Substitutions in a nanobody directed against a cyanobacterial HigB toxin

The target was a HigB family toxin of a type II toxin-antitoxin system from Cyanophyceae, possibly a single domain of the protein.

Target sequence: MKVIGIENLTEFSKIHPDSEISLNVWLQTAQKEEWKHIIDVREVYPHADFVQGYTVFNIGGNKFRLITKITYKVKTIKIEDVLTHSEYNEDKWKK

Starting nanobody sequence: QVQLQESGGGLVQAGGSLRLSCAASGSIFSTSTIGWYRQAPGKLRELVAAILVIGLEKYADSVKGRFTISRDNAKNTVYLQMNSLKAEDTAVYYCNAQDAVRPKITNYWGQGTQVTVSS

Folding the sequences together gives this model.
Amino acid sequence: MKVIGIENLTEFSKIHPDSEISLNVWLQTAQKEEWKHIIDVREVYPHADFVQGYTVFNIGGNKFRLITKITYKVKTIKIEDVLTHSEYNEDKWKK
Amino acid sequence: QVQLQESGGGLVQAGGSLRLSCAASGSIFSTSTIGWYRQAPGKLRELVAAILVIGLEKYADSVKGRFTISRDNAKNTVYLQMNSLKAEDTAVYYCNAQDAVRPKITNYWGQGTQVTVSS
């Protein structure tokens, strides 16, 4: 998959050093995969959620949430945000 | 097959600068943490600098503020800019590419380039 918005991962990992390995692993995995639909995503990330057109990944166990927009036709993932578990539960990232 | 190629080593005076290059194959470049290690005679190989796939840069304390790692996606090349070189920087410098998931299994080394800092 082509990934856009990688700077969001870089910046979050500077603030939350315990996220750096898990975000690095996620990006490497996503760049190697050719996901065609949500089923393919869940084969690799069984706990990925589809919420209001976003694909949300659990990162570092349950510590972090990676908010993405996946356009399967062009095999592209846009990084929208990275949140702590608390920030995600506040629902402010939703439109 | 050689998948990593170092260049840019040589002899330089103390206080001088050198830029090392590590050319990688495209699939290794985009999917690996790429870094520089060095080994002086009689010493263990040590991490100098690395750049993660997420773009985070890591440095050994001994080189912070003097060395800069960077990535050129157009050339599939990682650079190590070495400024304010000291005699203790004399070593063979190795490029390394590691898989973030399986670093022990998917781990590539270059052949090394000699850096010699004269006083």

The site was a largely helical surface extending from Leu9 to Lys32 of the toxin, contacted by all three complementarity-determining regions (CDRs) of the 119-residue nanobody. All structures and binding outcomes reported here were computed rather than measured. Each design was compared with the template, the best design up to that point. Substituted residues belong to the binder, and numbering is sequential along each chain rather than by an antibody scheme.

1. The binder was changed by p.Leu56Val in CDR2, where leucine lay against target Lys14 and Glu20. No net effect on binding was predicted, and the template was retained. Valine only grazed target Thr10, Ser13 and Glu20, but binder Leu52 now reached Glu20, perhaps compensating.

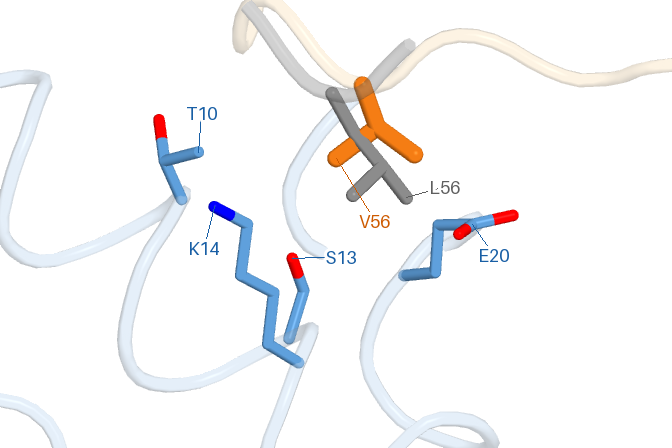
Close-up of p.Leu56Val with target Thr10, Ser13, Lys14 and Glu20, showing the old side chain in gray, the new in orange and target residues in blue. Here and below, any dashes link polar atoms that lie close in one sampled model; the discussion ignores those that don't recur across predictions.

2. The substitution p.Ile54Leu altered a CDR2 residue that nestled against target Leu9, Leu23, Asn24 and Leu27, with backbone hydrogen bonds to Thr10 and Asn24. The predicted interaction suffered. The variant could not be placed reliably on the toxin, suggesting that this hydrophobic patch depended on side-chain shape as well as size.

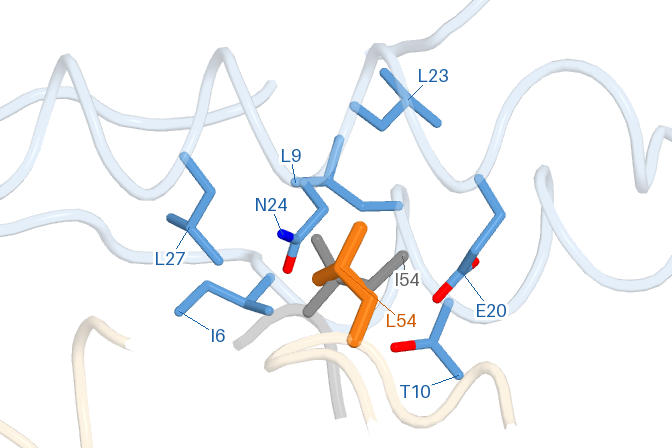
p.Ile54Leu with target residues including Leu9, Leu23, Asn24 and Leu27.

3. In CDR1, p.Thr33Asp replaced a threonine hydrogen-bonded to target Asn24. It yielded a binder expected to grip less firmly than the template. Its binding position was uncertain, but burying a charge in place of a neutral hydroxyl may have been costly.

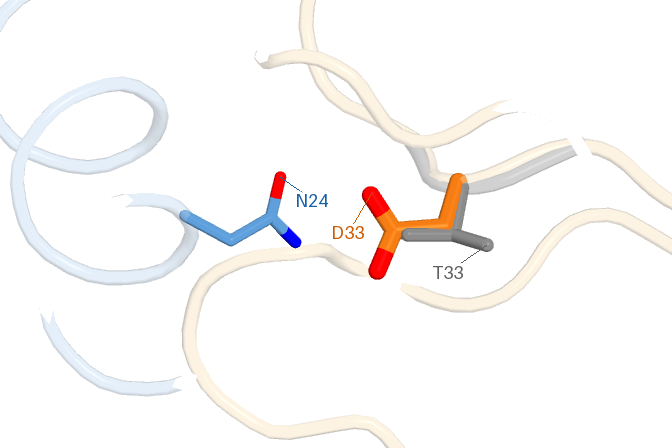
p.Thr33Asp laid onto the earlier design's pose, with target Asn24.

4. Variant p.Leu56Thr again replaced the leucine beside target Lys14 and Glu20. It was predicted to be equivalent to the template and was not adopted. Threonine kept the Glu20 contact, which binder Leu52 now shared, so a smaller, polar side chain apparently sufficed.

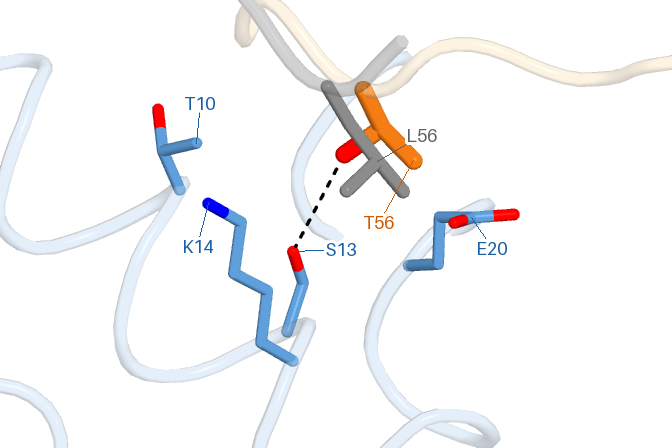
p.Leu56Thr with target Thr10, Ser13, Lys14 and Glu20.

5. With p.Leu56Gly, the side chain resting on target Lys14 and Glu20 was removed altogether. Predicted binding was impaired, and no dependable placement emerged. Since valine and threonine were tolerated, some side chain was probably needed to cover Glu20 or steady the loop.

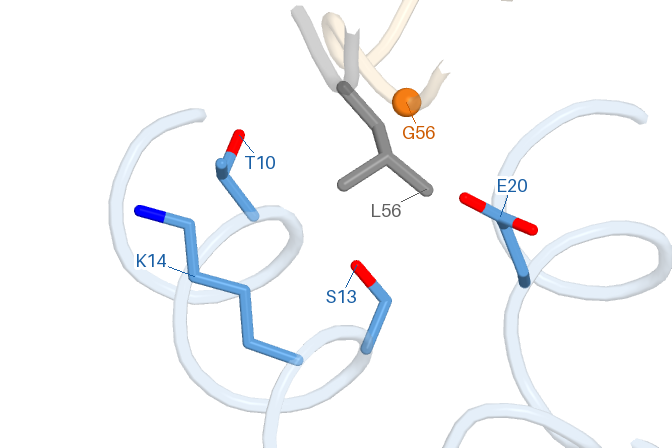
p.Leu56Gly with target Thr10, Ser13, Lys14 and Glu20.

6. The substitution p.Lys58Ile replaced the CDR2 lysine that formed a salt bridge with target Glu20. The computed interaction suffered. The arrangement of the complex became uncertain, plausibly because isoleucine offered the carboxylate no counter-charge.

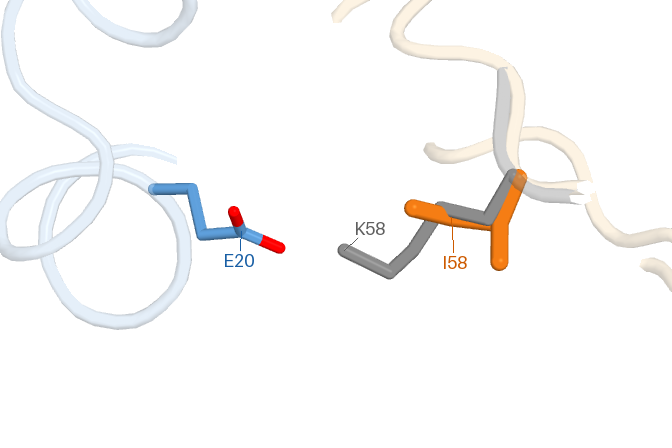
p.Lys58Ile laid onto the earlier design's pose, with target Glu20.

7. Also in CDR2, p.Glu57Ile changed a residue with no persistent target contact. It yielded a binder predicted to grip more firmly, which became the template. Isoleucine likewise stayed clear of the toxin, while binder Arg102 gained a hydrogen bond to the backbone of target Val44. Local contacts did not explain the gain.

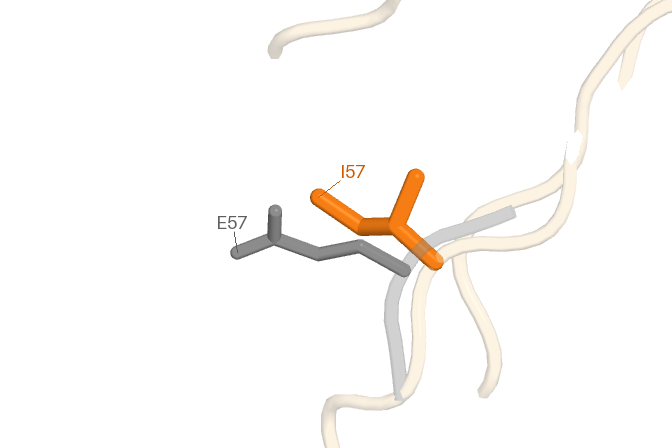
p.Glu57Ile, with no target residue close enough to be drawn.

8. Variant p.Pro103Gly replaced a CDR3 proline that made no lasting contact with the toxin. It behaved as a greatly improved binder in the predictions and became the template. Glycine merely brushed target Val25, but binder Arg102 left target Val44 and Tyr45 for a salt bridge with Glu33, and binder Val101 left target Thr29. A freer backbone probably allowed the loop to settle more favorably.

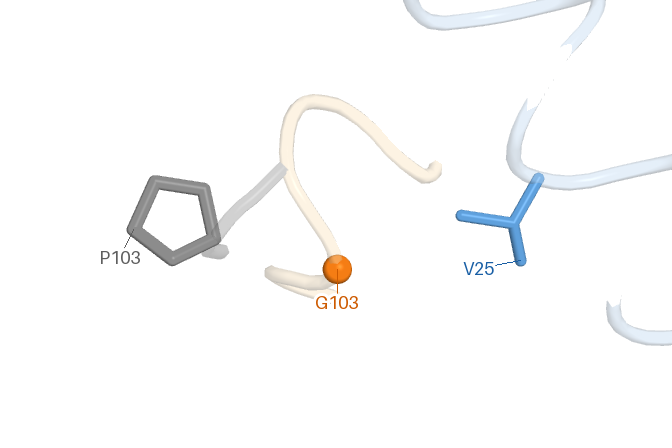
p.Pro103Gly with target Val25.

9. The binder was changed by p.Gly55Leu in CDR2, where glycine lightly contacted target Thr10. No net effect was predicted, and the template stood. Leucine reached target Ile6 and binder Ala100 gained contacts, while binder Arg102 lost a backbone hydrogen bond to target Thr29. These changes may have cancelled out.

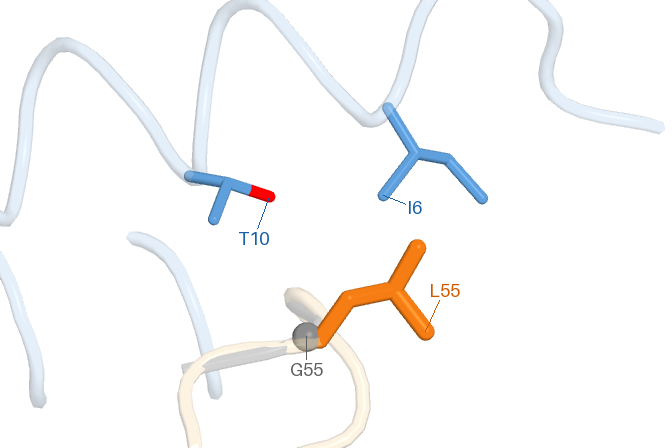
p.Gly55Leu with target Ile6 and Thr10.

10. In CDR1, p.Ser32Leu replaced a serine in marginal contact with target Gln28. The modelled interaction benefited, and this design became the template. Leucine was equally peripheral, but binder Thr31 gained hydrogen bonds to target Gln28 and Lys32 and a contact with Gln31. Although some CDR2 and CDR3 contacts were lost, better positioning of CDR1 may have outweighed them.

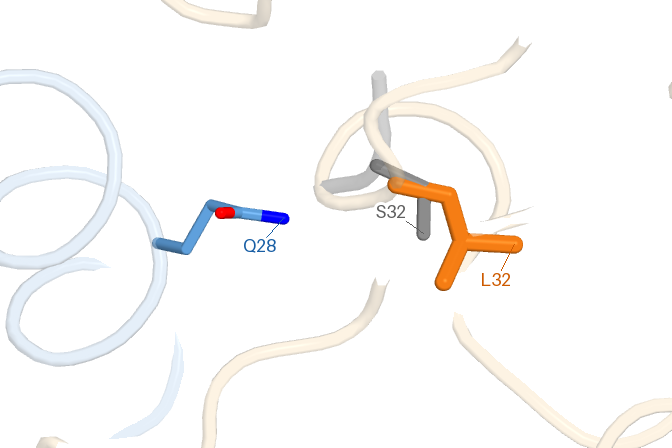
p.Ser32Leu with target Gln28.

11. The substitution p.Val53Tyr enlarged a CDR2 residue that rested on target Leu27 and Gln28 and hydrogen-bonded to Asn24 through its backbone. The resulting binder was expected to grip far less firmly. Tyrosine kept these contacts and added a hydrogen bond to target Gln31, but binder Thr31 lost Gln31 and its bond to Lys32. The ring probably crowded CDR1.

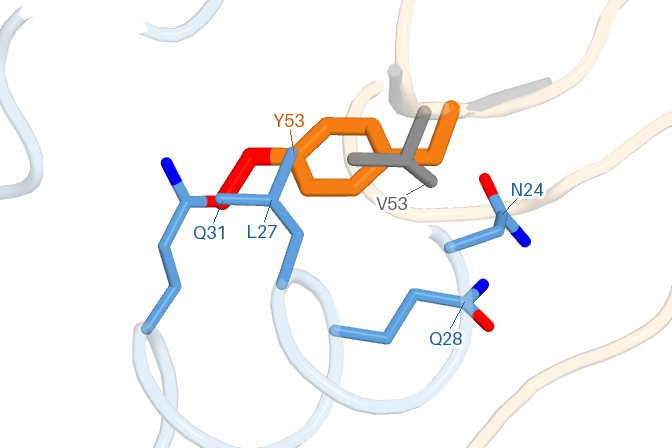
p.Val53Tyr with target Asn24, Leu27, Gln28 and Gln31.

12. Variant p.Leu52Lys replaced the CDR2 leucine lying against target Asn24. It was computed to be a compromised binder. Lysine retained that contact and even formed a salt bridge with target Glu20. Binder Lys58 already served that carboxylate, so another charge may not have repaid the cost of shedding water.

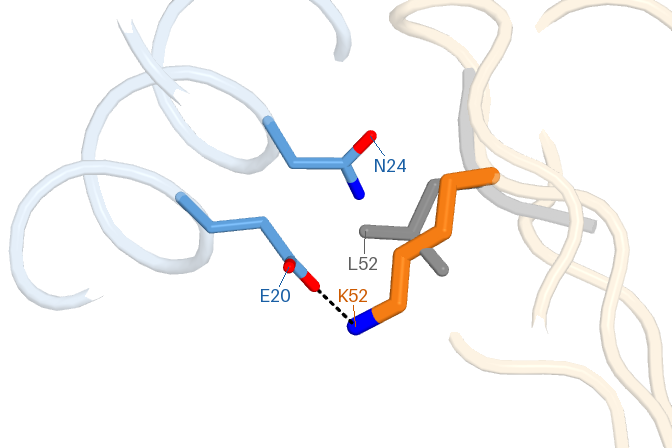
p.Leu52Lys with target Glu20 and Asn24.

13. The binder was changed by p.Ile105Val in CDR3, where isoleucine contacted target Val25. Predicted binding was essentially unchanged, and the template was kept. Valine preserved the hydrophobic contact, suggesting that the extra carbon contributed little.

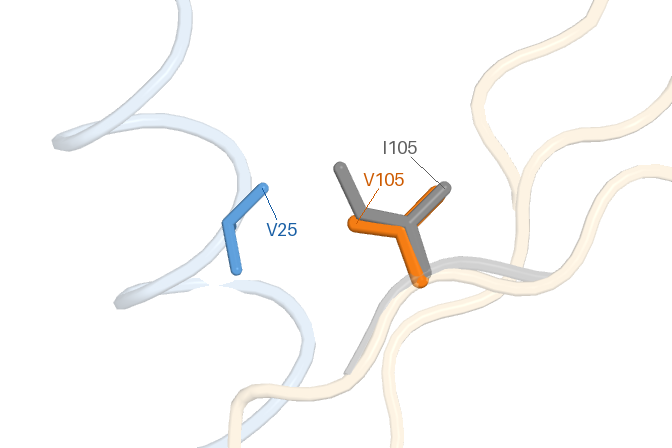
p.Ile105Val with target Val25.

14. The reversion p.Gly103Pro replaced a glycine whose backbone, in the current template, hydrogen-bonded to target Thr29. The predicted interaction suffered severely. Proline made no stable contact, and binder Ala100 lost target Val25 and Gln28, although binder Arg102 gained Thr29 and Tyr45. Proline's rigidity and lack of an amide hydrogen probably prevented the favored loop conformation, consistent with design 8.

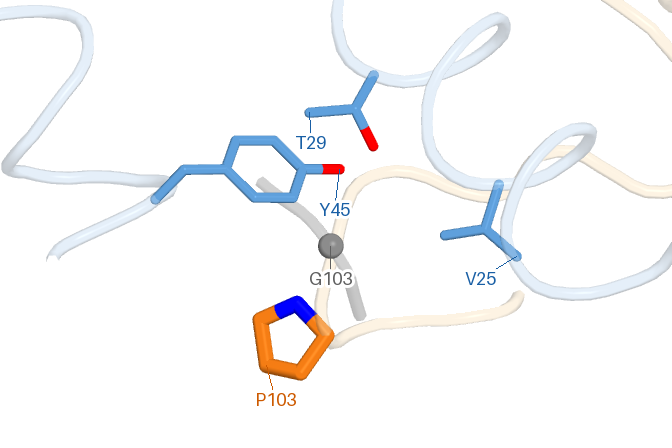
p.Gly103Pro with target Val25, Thr29 and Tyr45.

15. With p.Val53Leu, the valine against target Leu27 and Gln28 was lengthened. This yielded a binder predicted to grip less firmly. The backbone bond to target Asn24 survived, but leucine lost Leu27, and binder Thr31 again lost target Gln31. As with tyrosine, the space appeared better suited to compact valine.

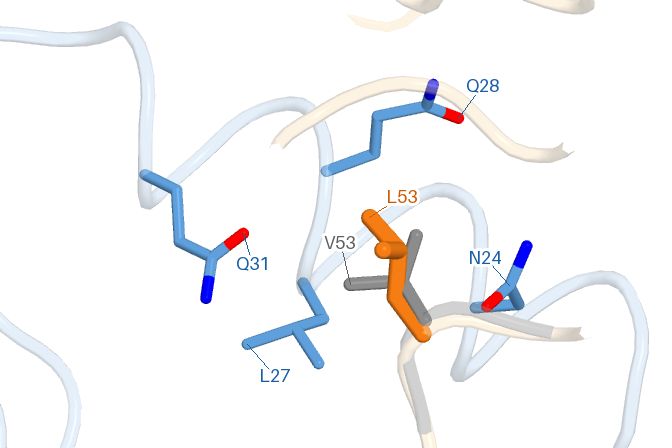
p.Val53Leu with target Asn24, Leu27, Gln28 and Gln31.

16. Variant p.Ile105Leu exchanged the isoleucine against target Val25 for its isomer. It was modelled as equivalent to the template, which remained in place. Leucine also contacted Val25, suggesting that aliphatic character mattered more here than exact shape.

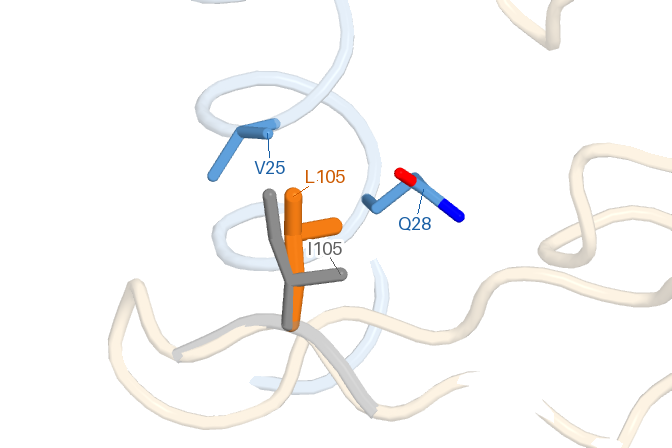
p.Ile105Leu with target Val25 and Gln28.

17. The binder was changed by p.Asp99Trp in CDR3, where aspartate formed a salt bridge with target Lys32. A large impairment was predicted. Tryptophan lay against the lysine without balancing its charge, and binder Thr31 and Gln98 lost their backbone hydrogen bonds to target Gln28. Both lost charge and added bulk probably contributed.

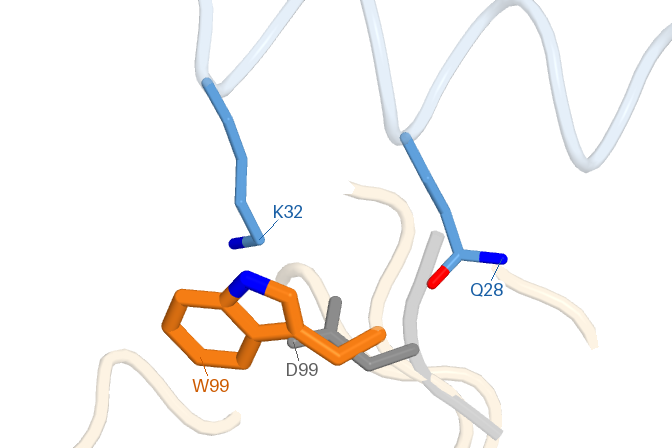
p.Asp99Trp with target Gln28 and Lys32.

18. The substitution p.Ile54Val shortened the residue seated against target Leu9, Asn24 and Leu27. The computed interaction suffered. Valine kept those partners and the backbone bonds to Thr10 and Asn24, so no lost contact explained the decline. It may have filled the patch less completely; like leucine, it did not reproduce isoleucine's shape.

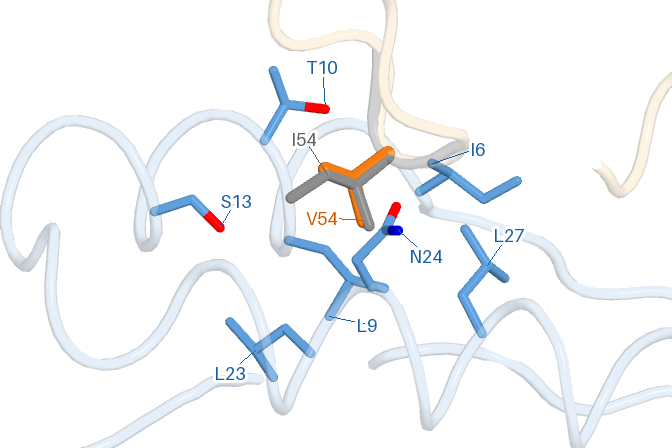
p.Ile54Val with target residues including Leu9, Thr10, Asn24 and Leu27.

19. With p.Thr33Val, the threonine hydrogen-bonded to target Asn24 gave way to a nonpolar residue of similar shape. The binder was expected to grip less firmly. Valine only skimmed target Asn24 and Gln28, and binder Leu52 also lost Asn24. Together with the aspartate result, this suggested a need for a neutral hydrogen-bonding group.

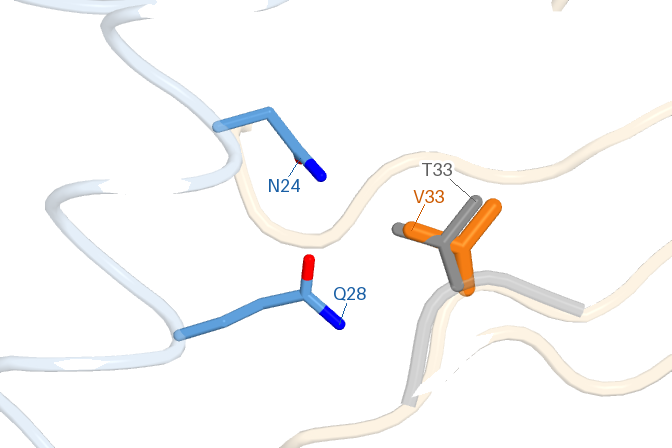
p.Thr33Val with target Asn24 and Gln28.

The best design overall was design 10, which combined p.Glu57Ile, p.Pro103Gly and p.Ser32Leu. It was predicted to bind far better than the starting nanobody, with a confidently modelled interface.

Final nanobody sequence: QVQLQESGGGLVQAGGSLRLSCAASGSIFSTLTIGWYRQAPGKLRELVAAILVIGLIKYADSVKGRFTISRDNAKNTVYLQMNSLKAEDTAVYYCNAQDAVRGKITNYWGQGTQVTVSS

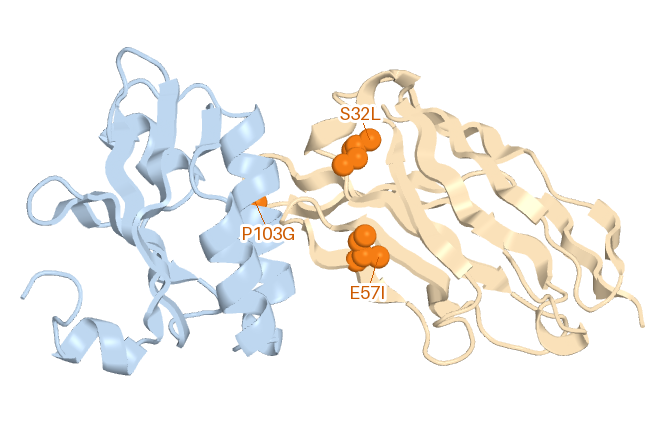
The whole final complex, with the target in pale blue, the binder in pale orange and side chains differing from the start as orange spheres.

The predictions favored a binder that fitted closely around target Asn24, Leu27 and Gln28, with charge pairs on either side. On the binder, this meant a neutral hydroxyl at position 33, leucine rather than lysine at 52, compact valine at 53 and isoleucine at 54. Lys58 paired with target Glu20 and Asp99 with target Lys32, while Arg102 met target Glu33. Flexible glycine at 103, leucine at 32 and isoleucine at 57 were also favored, probably in large part through indirect effects, with binder Thr31 engaging target Gln28, Gln31 and Lys32.

Binder position 105 accepted each aliphatic residue tried against target Val25, position 55 tolerated leucine, and position 56 accepted valine or threonine but not glycine. The predictions argued against proline at 103, added bulk at 53, reshaping at 54 and hydrophobic replacements for the charges at 58 and 99. A new hydrogen bond or salt bridge did not in itself improve predicted binding, and preserving the fit of neighboring residues appeared to matter more.